User: I'd like to understand the surface of TsaB, the Chloroflexota tRNA threonylcarbamoyltransferase complex subunit, that a 76-residue helical minibinder covers. These are the two starting sequences.
Target, TsaB: MYLVIDTSTRHGAVGLWRDGALAQRLTWASPHNHTSELMPAVEAVLESAGAAPSDIRGIAVAHGPGGFSALRAGLGVAKGLAFALSVPAVGVSTLEATAYPHRDAGYPVCAVIEAGRELVAWARFASTDGGWARRKPDRVTPLDRLLAAAGRHTLFCGEGAVVHADALREAMGRRAHFAADDAPADRLAGVAELGARLLDRGEGTSPGDVQPHYGRPPTITRAKPPKAPRKGPGARTRQER
Binder, starting design: DEPLKKFKEPLKSFRRIVSGFGNEEALELIDTLIKLAEKGNLPDVKKILIKTKNHKHPVPKEIAKFFMELYELIFE

Modelled complex:
Amino acid sequence: MYLVIDTSTRHGAVGLWRDGALAQRLTWASPHNHTSELMPAVEAVLESAGAAPSDIRGIAVAHGPGGFSALRAGLGVAKGLAFALSVPAVGVSTLEATAYPHRDAGYPVCAVIEAGRELVAWARFASTDGGWARRKPDRVTPLDRLLAAAGRHTLFCGEGAVVHADALREAMGRRAHFAADDAPADRLAGVAELGARLLDRGEGTSPGDVQPHYGRPPTITRAKPPKAPRKGPGARTRQER
Amino acid sequence: DEPLKKFKEPLKSFRRIVSGFGNEEALELIDTLIKLAEKGNLPDVKKILIKTKNHKHPVPKEIAKFFMELYELIFE
């Protein structure tokens, strides 16, 4: 059984991953940074499941991008519990976890969350011949950079997609599609499924030495170093993939 | 009263979850922090958290880091 934590935004969530499913979950909205809500919520989901702390075999936590103080709360709890229970922990990209539940939408998926200071954190994902994949590194930009990058039919998801829906529709018209407004619950499921795969494979964990990932710079989210950008082969006159 | 509850509840929840896993130093830390906070001795709570977040052992160290975040949010 895995404990799953997401405090990437003002909407926090915890859950228990058991038998290939998210068995128990609890969500809340925090006016601050989750530090008073998170530990009681972990205890409550264990109690609701009739589970003991000894049933936890690993911890998955959303590690960003997101609110700086909010992420620190989730990472701190995940790391502290992982050490105290002697279990591995793994970080999951907030934007990938937000997008992953929508992987079968039939369009490229763009996850968008608020990043403070009038910035948005966003990333694009699509299914290809090689499976579901991130198209480009995470970006933290003003909204106009996201609008300028809009080009083809895209499903937008995450809290930032809700907040900026009118601007996205104005820029893209009928090419902008929007996920249902259940993004916080969907993100926890994404953290759970992606995190469980990593834990099951032993990827991103240290046996007997827990190293949770702090992925938070003070003003920007951690992003993978860019590789050479992969644009579709230069068919400006064609839109088919 | 409300600040004290917001500080104590996460500490108590953590204590209950990790009790029985050989975390004696962490349990003693939590009990000390709660007792001092109940007496209104917030300067000593902060002093202990600052000292312990530089601890050589990972369990007390990571717990103190998290509860220092909580302390700063609630009392500062």
What does the binder sit on?

Expert: It covers a mostly greasy patch formed by target helices and a neighbouring loop. Target M39, V42, A73, V77, L81, F83, A84 and L85 supply nonpolar surface, with G76 and G80 leaving room between side chains. Target H32, N33, T35 and S36 form a more polar edge, and charged E43, R72 and K79 lie around the patch. The binder answers with helix 1, the loop after it and helix 4. Everything said here about structure or binding comes from computation, not from measurement, so whether any of these designs really binds is unknown.

User: Let me take the mutants one at a time, each against the incumbent, meaning the best design so far. The first is E69K, on helix 4. What does E69 do before the change?

Expert: Binder E69 packs against target R72 and forms a salt bridge with it. The substitution is predicted to be strongly deleterious, so the starting design remains the incumbent. K69 hardly contacts R72, and binder N23 also loses its hydrogen bond to the backbone of target A84. The likely reason is charge: lysine puts a positive group near a positive arginine, where glutamate offered an attractive partner.

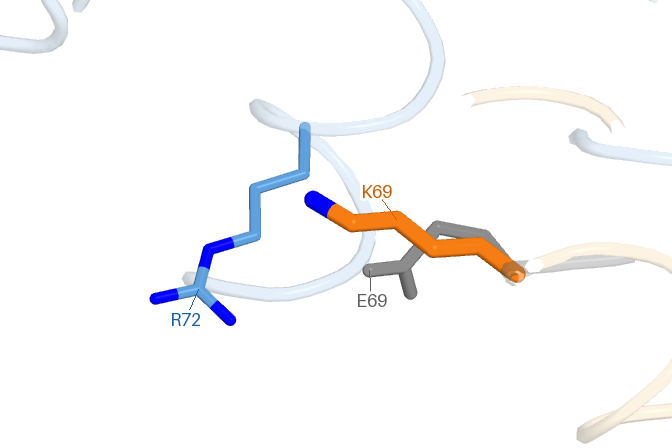
E69K in close-up, with the old side chain gray, the new one orange and target R72 blue. Only one of the repeated predictions is pictured each time, with dashes for its possible hydrogen bonds; the description keeps to bonds found in a majority of the models.

User: Next is a double mutant on helix 1, E9W/R16K. What are those two residues doing in the incumbent?

Expert: Binder E9 makes only marginal contact with target P40, while R16 packs on target E43 and pairs with its charge. Predicted binding is reduced, and the incumbent stays. W9 does pack on P40, and K16 keeps both the packing and the salt bridge to E43. Elsewhere, S13 no longer packs on E43 and N23 loses its contacts with A84. The new contacts at the two changed positions don't explain the decline, and the pair can't show which substitution is responsible.

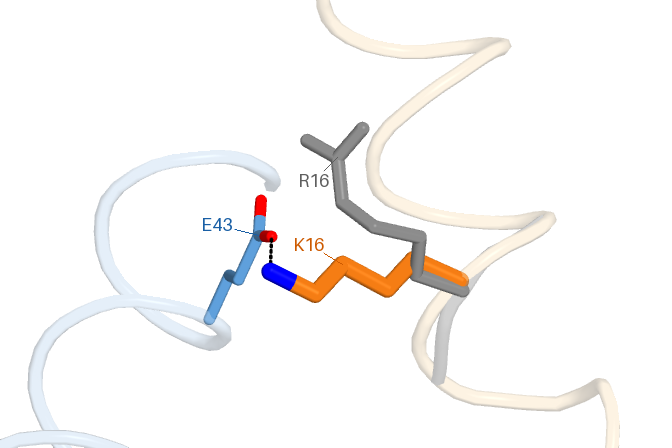
The R16K half of the double mutant, shown beside target E43.

User: What about L73H, towards the end of helix 4?

Expert: Binder L73 packs on target H32 at the polar edge of the site. This mutant is predicted to weaken binding by a large margin, so it is not carried forward. H73 still packs on H32, but N23 loses its contacts with A84 and V59 stops packing there too. A plausible reading is that a polar ring is a poor replacement for a purely aliphatic side chain, although the local contact alone doesn't show it.

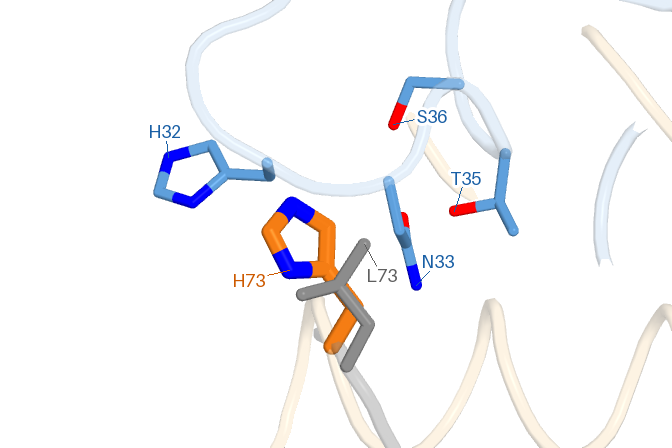
L73H beside target H32, N33, T35 and S36.

User: Now F14I/E62R, one substitution on helix 1 and one on helix 4. What do they replace?

Expert: Binder F14 lies on target M39, G80 and L81, and E62 packs on K79 and F83 while forming a salt bridge with K79. Predicted binding drops sharply, and the incumbent is unchanged. The model finds no placement it can trust, so there are no new contacts to interpret. Losing an aromatic ring and placing arginine near target K79 could both hurt, but this pair doesn't separate them.

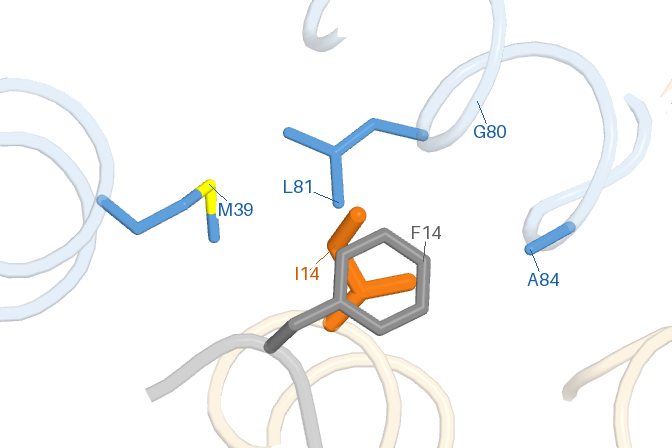
The F14I substitution, drawn with target M39, G80, L81 and A84.

User: Returning to position 73, what happens with L73Y?

Expert: The leucine being replaced is the same one, packed on target H32. For tyrosine, the prediction is again deleterious, though less severely than for histidine, and the incumbent holds. Y73 keeps the packing on H32, while N23 loses its hydrogen bond to A84 and V59 its packing on that residue. The larger, partly polar ring probably suits this spot less well than compact leucine.

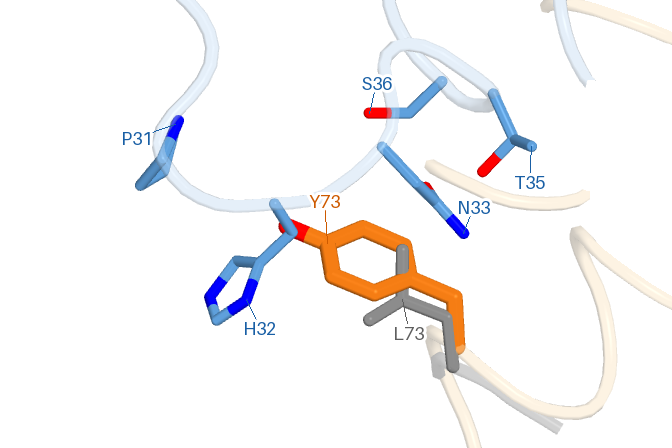
L73Y, with target P31, H32, N33, T35 and S36 drawn around it.

User: And F21L, in the loop after helix 1?

Expert: Binder F21 packs on target P53, S54 and L85. The substitution is predicted to weaken binding greatly, so F21 stays. L21 still reaches S54 and L85 but no longer P53, and P10, S13 and N23 each lose a contact elsewhere. Leucine is nonpolar too, so the likely deficit is the size and flat surface of the aromatic ring.

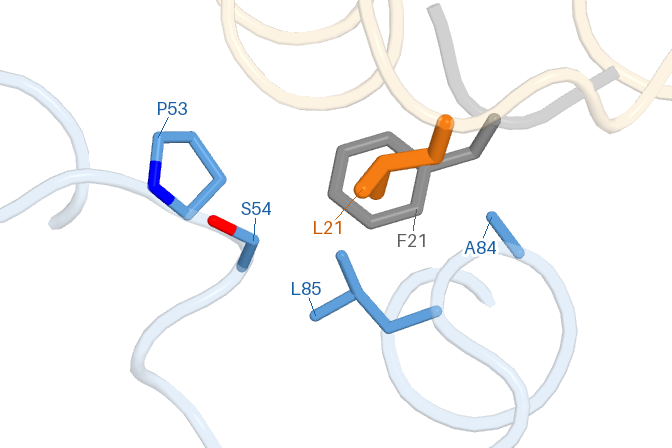
F21L next to target P53, S54, A84 and L85.

User: Then E62S on helix 4, this time as a single substitution?

Expert: In the incumbent, E62 packs on target K79 and F83 and forms a salt bridge with K79. The mutant is predicted to be much worse, and the incumbent survives. S62 keeps F83 but loses K79 altogether; F14 gains packing on A84, while N23 gives up its contacts there. Serine is short and uncharged, so it probably can't replace glutamate's attraction to the lysine.

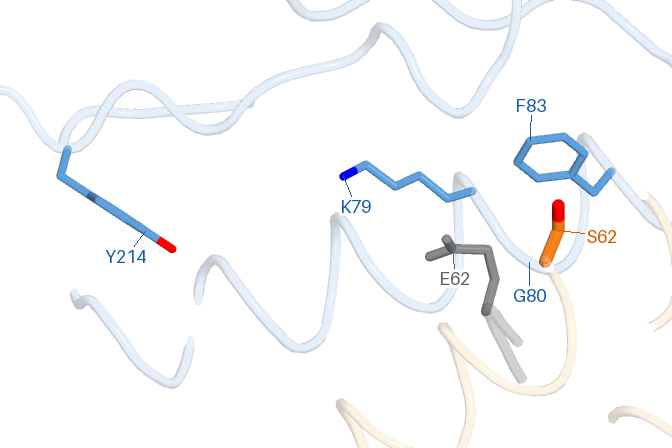
E62S, with target K79, G80, F83 and Y214.

User: What does F66M do, in the middle of the helix 4 contact?

Expert: Binder F66 packs on target T35, M39, A73 and V77. Replacing it is predicted to strengthen binding, so the F66M mutant becomes the incumbent. M66 now packs on G76 and V77, and E62 gains contact with G80, although S13 loses its packing on E43 and L70 its packing on S36. Methionine is slimmer and more flexible than phenylalanine, which may let it settle better against the glycine-containing surface.

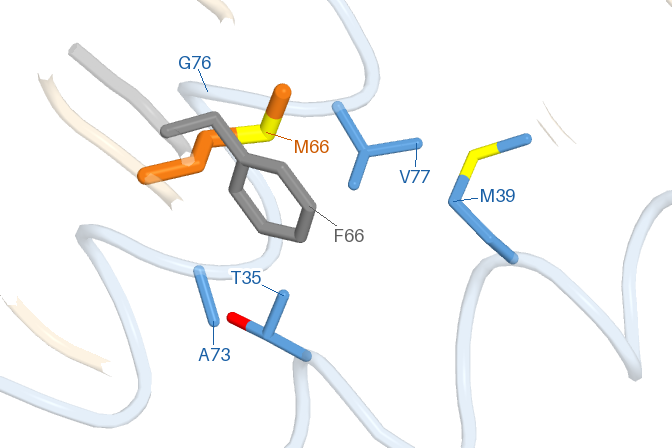
F66M over target T35, M39, A73, G76 and V77.

User: With M66 in place, consider V59S, also on helix 4.

Expert: Binder V59 packs on target F83 and A84. Serine here is predicted to be deleterious, and the M66 design remains the incumbent. S59 scarcely meets either residue, the binder shifts on the target, and E62 loses its packing on K79 and G80. A small polar side chain likely gives this greasy surface too little to hold.

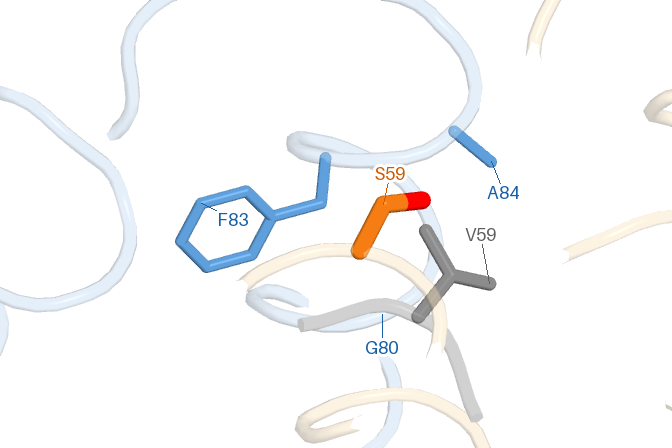
V59S near target G80, F83 and A84.

User: How about M66Q/L73F, two changes on helix 4?

Expert: M66 packs on target G76 and V77, and L73 on H32 and N33. Together the substitutions are predicted to cut binding heavily, leaving the incumbent in place. Q66 keeps both of its contacts, whereas F73 keeps H32 but not N33; N23 and V59 also lose their contacts with A84. Glutamine's polarity against a nonpolar surface and the bulk of F73 are both possible causes, and the pair assigns blame to neither.

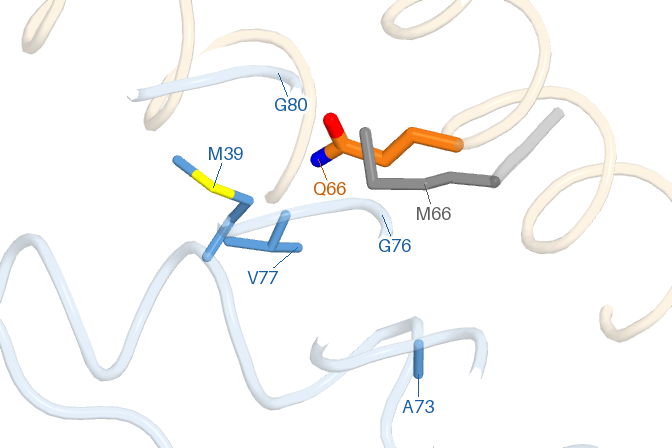
The M66Q substitution, with target M39, A73, G76, V77 and G80.

User: Next, F14E/E62R.

Expert: F14 still covers target M39, G80 and L81, while E62 now packs on K79, G80 and F83. Predicted binding is far lower, so neither substitution is kept. Again no reliable placement emerges, and the new contacts can't be read. A charged group in F14's greasy setting and a positive one near K79 are both unfavourable on simple chemistry, but their shares remain unknown.

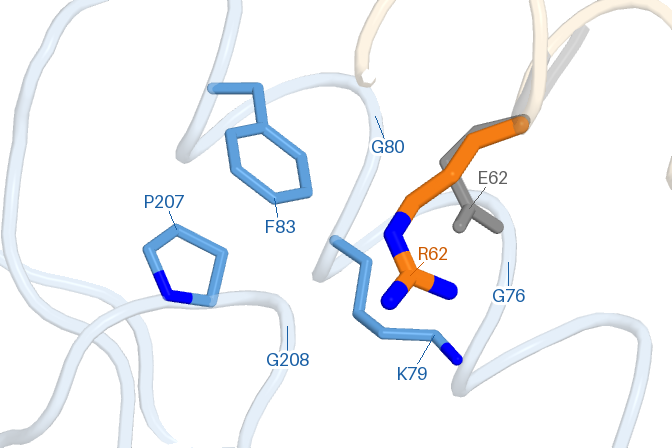
E62R laid onto the earlier design's pose, with target G76, K79, G80, F83, P207 and G208.

User: And F14Q/R16K, both on helix 1?

Expert: F14 has the same three target neighbours, and R16 packs on and salt-bridges target E43. This mutant, too, is predicted to be strongly deleterious; the incumbent stands. The model can't place it with confidence. Since lysine retains arginine's positive charge, the loss of the nonpolar ring at 14 is the more obvious suspect, though the pair doesn't prove it.

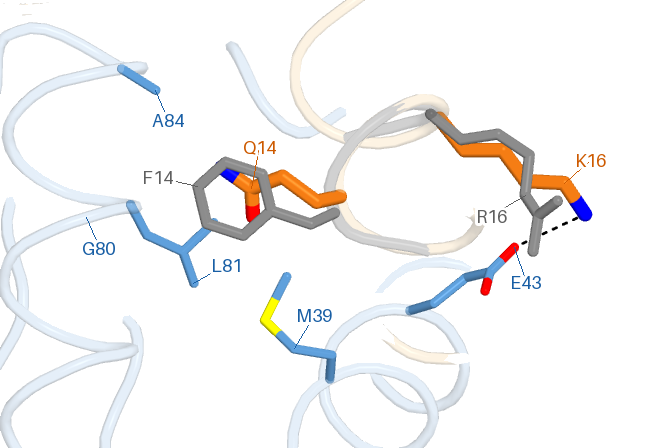
F14Q/R16K, with target M39, E43, G80, L81 and A84.

User: Still on helix 1, what about P10N/S13I?

Expert: Binder P10 packs on target S36 and M39. S13 packs on M39 and P40 and hydrogen-bonds to E43. The double mutant is predicted to be beneficial, and it becomes the incumbent, carrying N10 and I13 alongside M66. The N10 side chain hydrogen-bonds to the backbone of T35, and I13 packs on M39, P40 and E43. The binder also shifts: K6 gains packing and a hydrogen bond at S36, and M66 reaches G80, while I17 gives up V42 and E43. A polar group at the loop and a greasy one over M39 and P40 both look suitable, but the gain belongs to the pair.

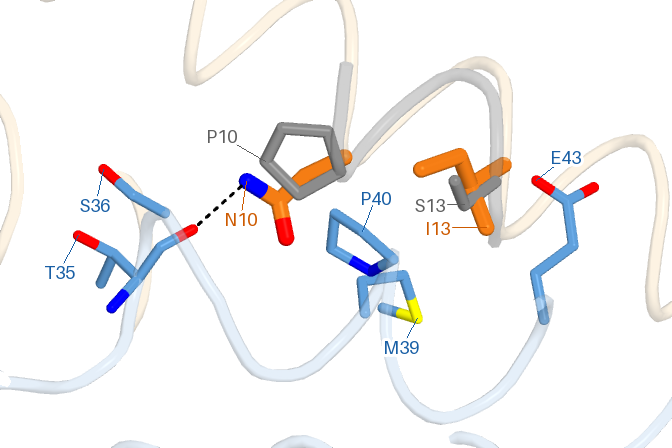
P10N/S13I, facing target T35, S36, M39, P40 and E43.

User: In this new incumbent, what does M66V do?

Expert: M66 now packs on target M39, G76, V77 and G80. Valine is predicted to reduce binding, so methionine is retained. V66 keeps the two glycines but loses M39 and V77. Its side chain is shorter, which probably leaves it unable to span the same patch.

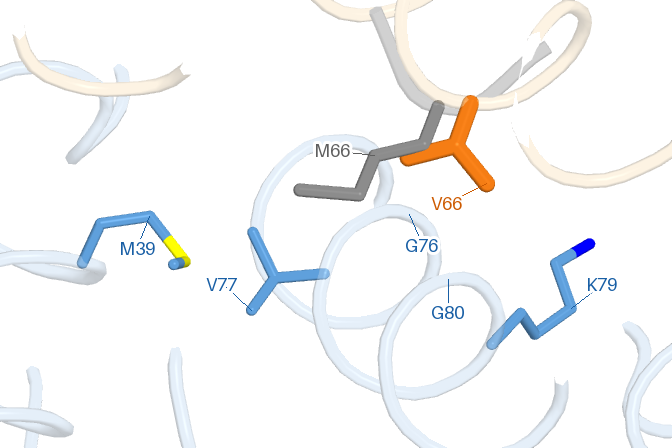
M66V, with target M39, G76, V77, K79 and G80.

User: And L73Q?

Expert: L73 is now more deeply engaged: it packs on target N33, T35, S69, R72 and A73, and its backbone hydrogen-bonds to N33. The predicted effect of glutamine is a loss of binding, and the incumbent keeps its leucine. Q73 hydrogen-bonds to T35 and packs on it, but the other contacts of L73 disappear, as do the hydrogen bonds from K6 and N10. One new polar contact probably doesn't repay the lost nonpolar packing.

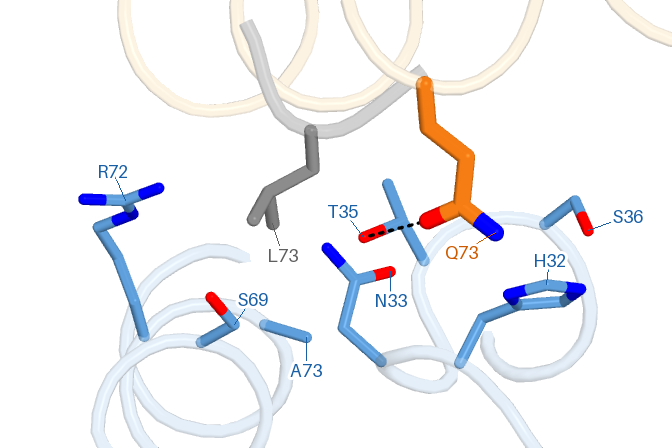
L73Q among target H32, N33, T35, S36, S69, R72 and A73.

User: What of E72D, one position earlier on helix 4?

Expert: Binder E72 forms a salt bridge with target R72, which shares its number by coincidence. Predicted binding is essentially unchanged, so the incumbent is not replaced. D72 keeps the salt bridge, and binder E76 adds another to the same arginine. Aspartate is shorter but carries the same negative charge, which fits a neutral result.

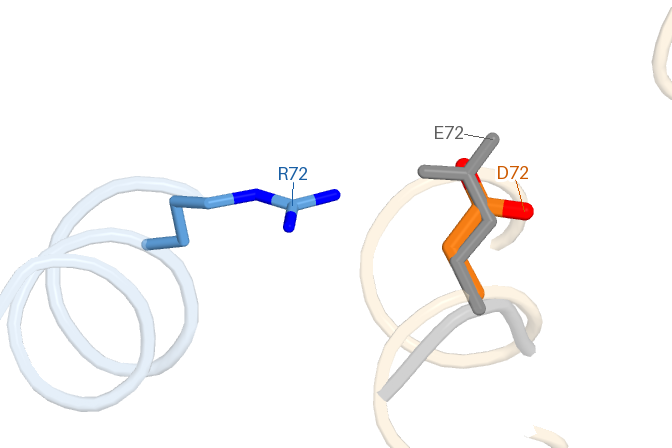
E72D beside target R72.

User: Which design is best overall, then?

Expert: It is the incumbent carrying P10N, S13I and F66M, and its binding is predicted to be far better than that of the starting design.
Final binder: DEPLKKFKENLKIFRRIVSGFGNEEALELIDTLIKLAEKGNLPDVKKILIKTKNHKHPVPKEIAKMFMELYELIFE

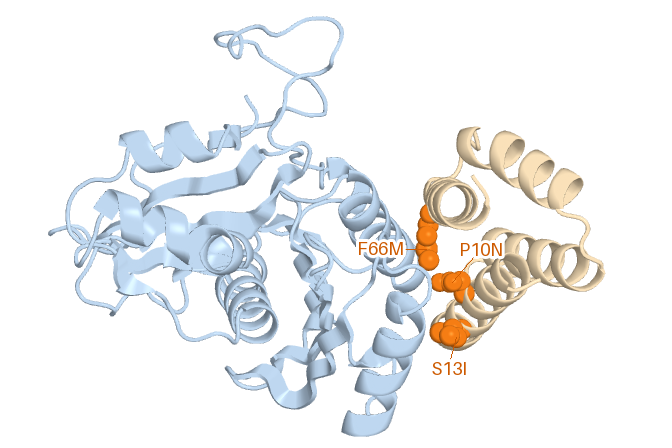
The whole final complex, with the target pale blue, the binder pale orange and the side chains at N10, I13 and M66 shown as orange spheres.

User: What does this target want from a binder?

Expert: The predictions favor a nonpolar core with matched charges around it. On helix 4, position 66 favors methionine, long and flexible, over phenylalanine or valine; glutamine fares badly there, but only alongside L73F. Position 73 favors leucine: histidine, tyrosine and glutamine each weaken predicted binding, and phenylalanine does no better in its pair. V59 should stay nonpolar against target F83 and A84.

On helix 1 and its loop, F21 favors its aromatic ring near target P53, S54 and L85. F14 probably does too, over M39, G80 and L81, though every replacement there came with a second substitution. N10 and I13 are favored together, meeting the T35 backbone and the M39/P40 surface, with their separate shares unresolved.

For charge, keep an acid at binder 69 facing target R72; at 72, glutamate and aspartate serve equally well. R16 suits acidic target E43, and lysine can preserve that salt bridge, but both mutants containing it fared worse for reasons the pairs leave open. Glutamate is the safer choice at 62. Its attraction to K79 may help, yet the final model shows it packing only on F83, so that explanation is incomplete. Above all, avoid positive charge facing R72, small polar side chains on the greasy patch, and the assumption that one added contact means better binding: W9 gains packing and Q73 gains a hydrogen bond, yet both mutants are predicted to be weaker.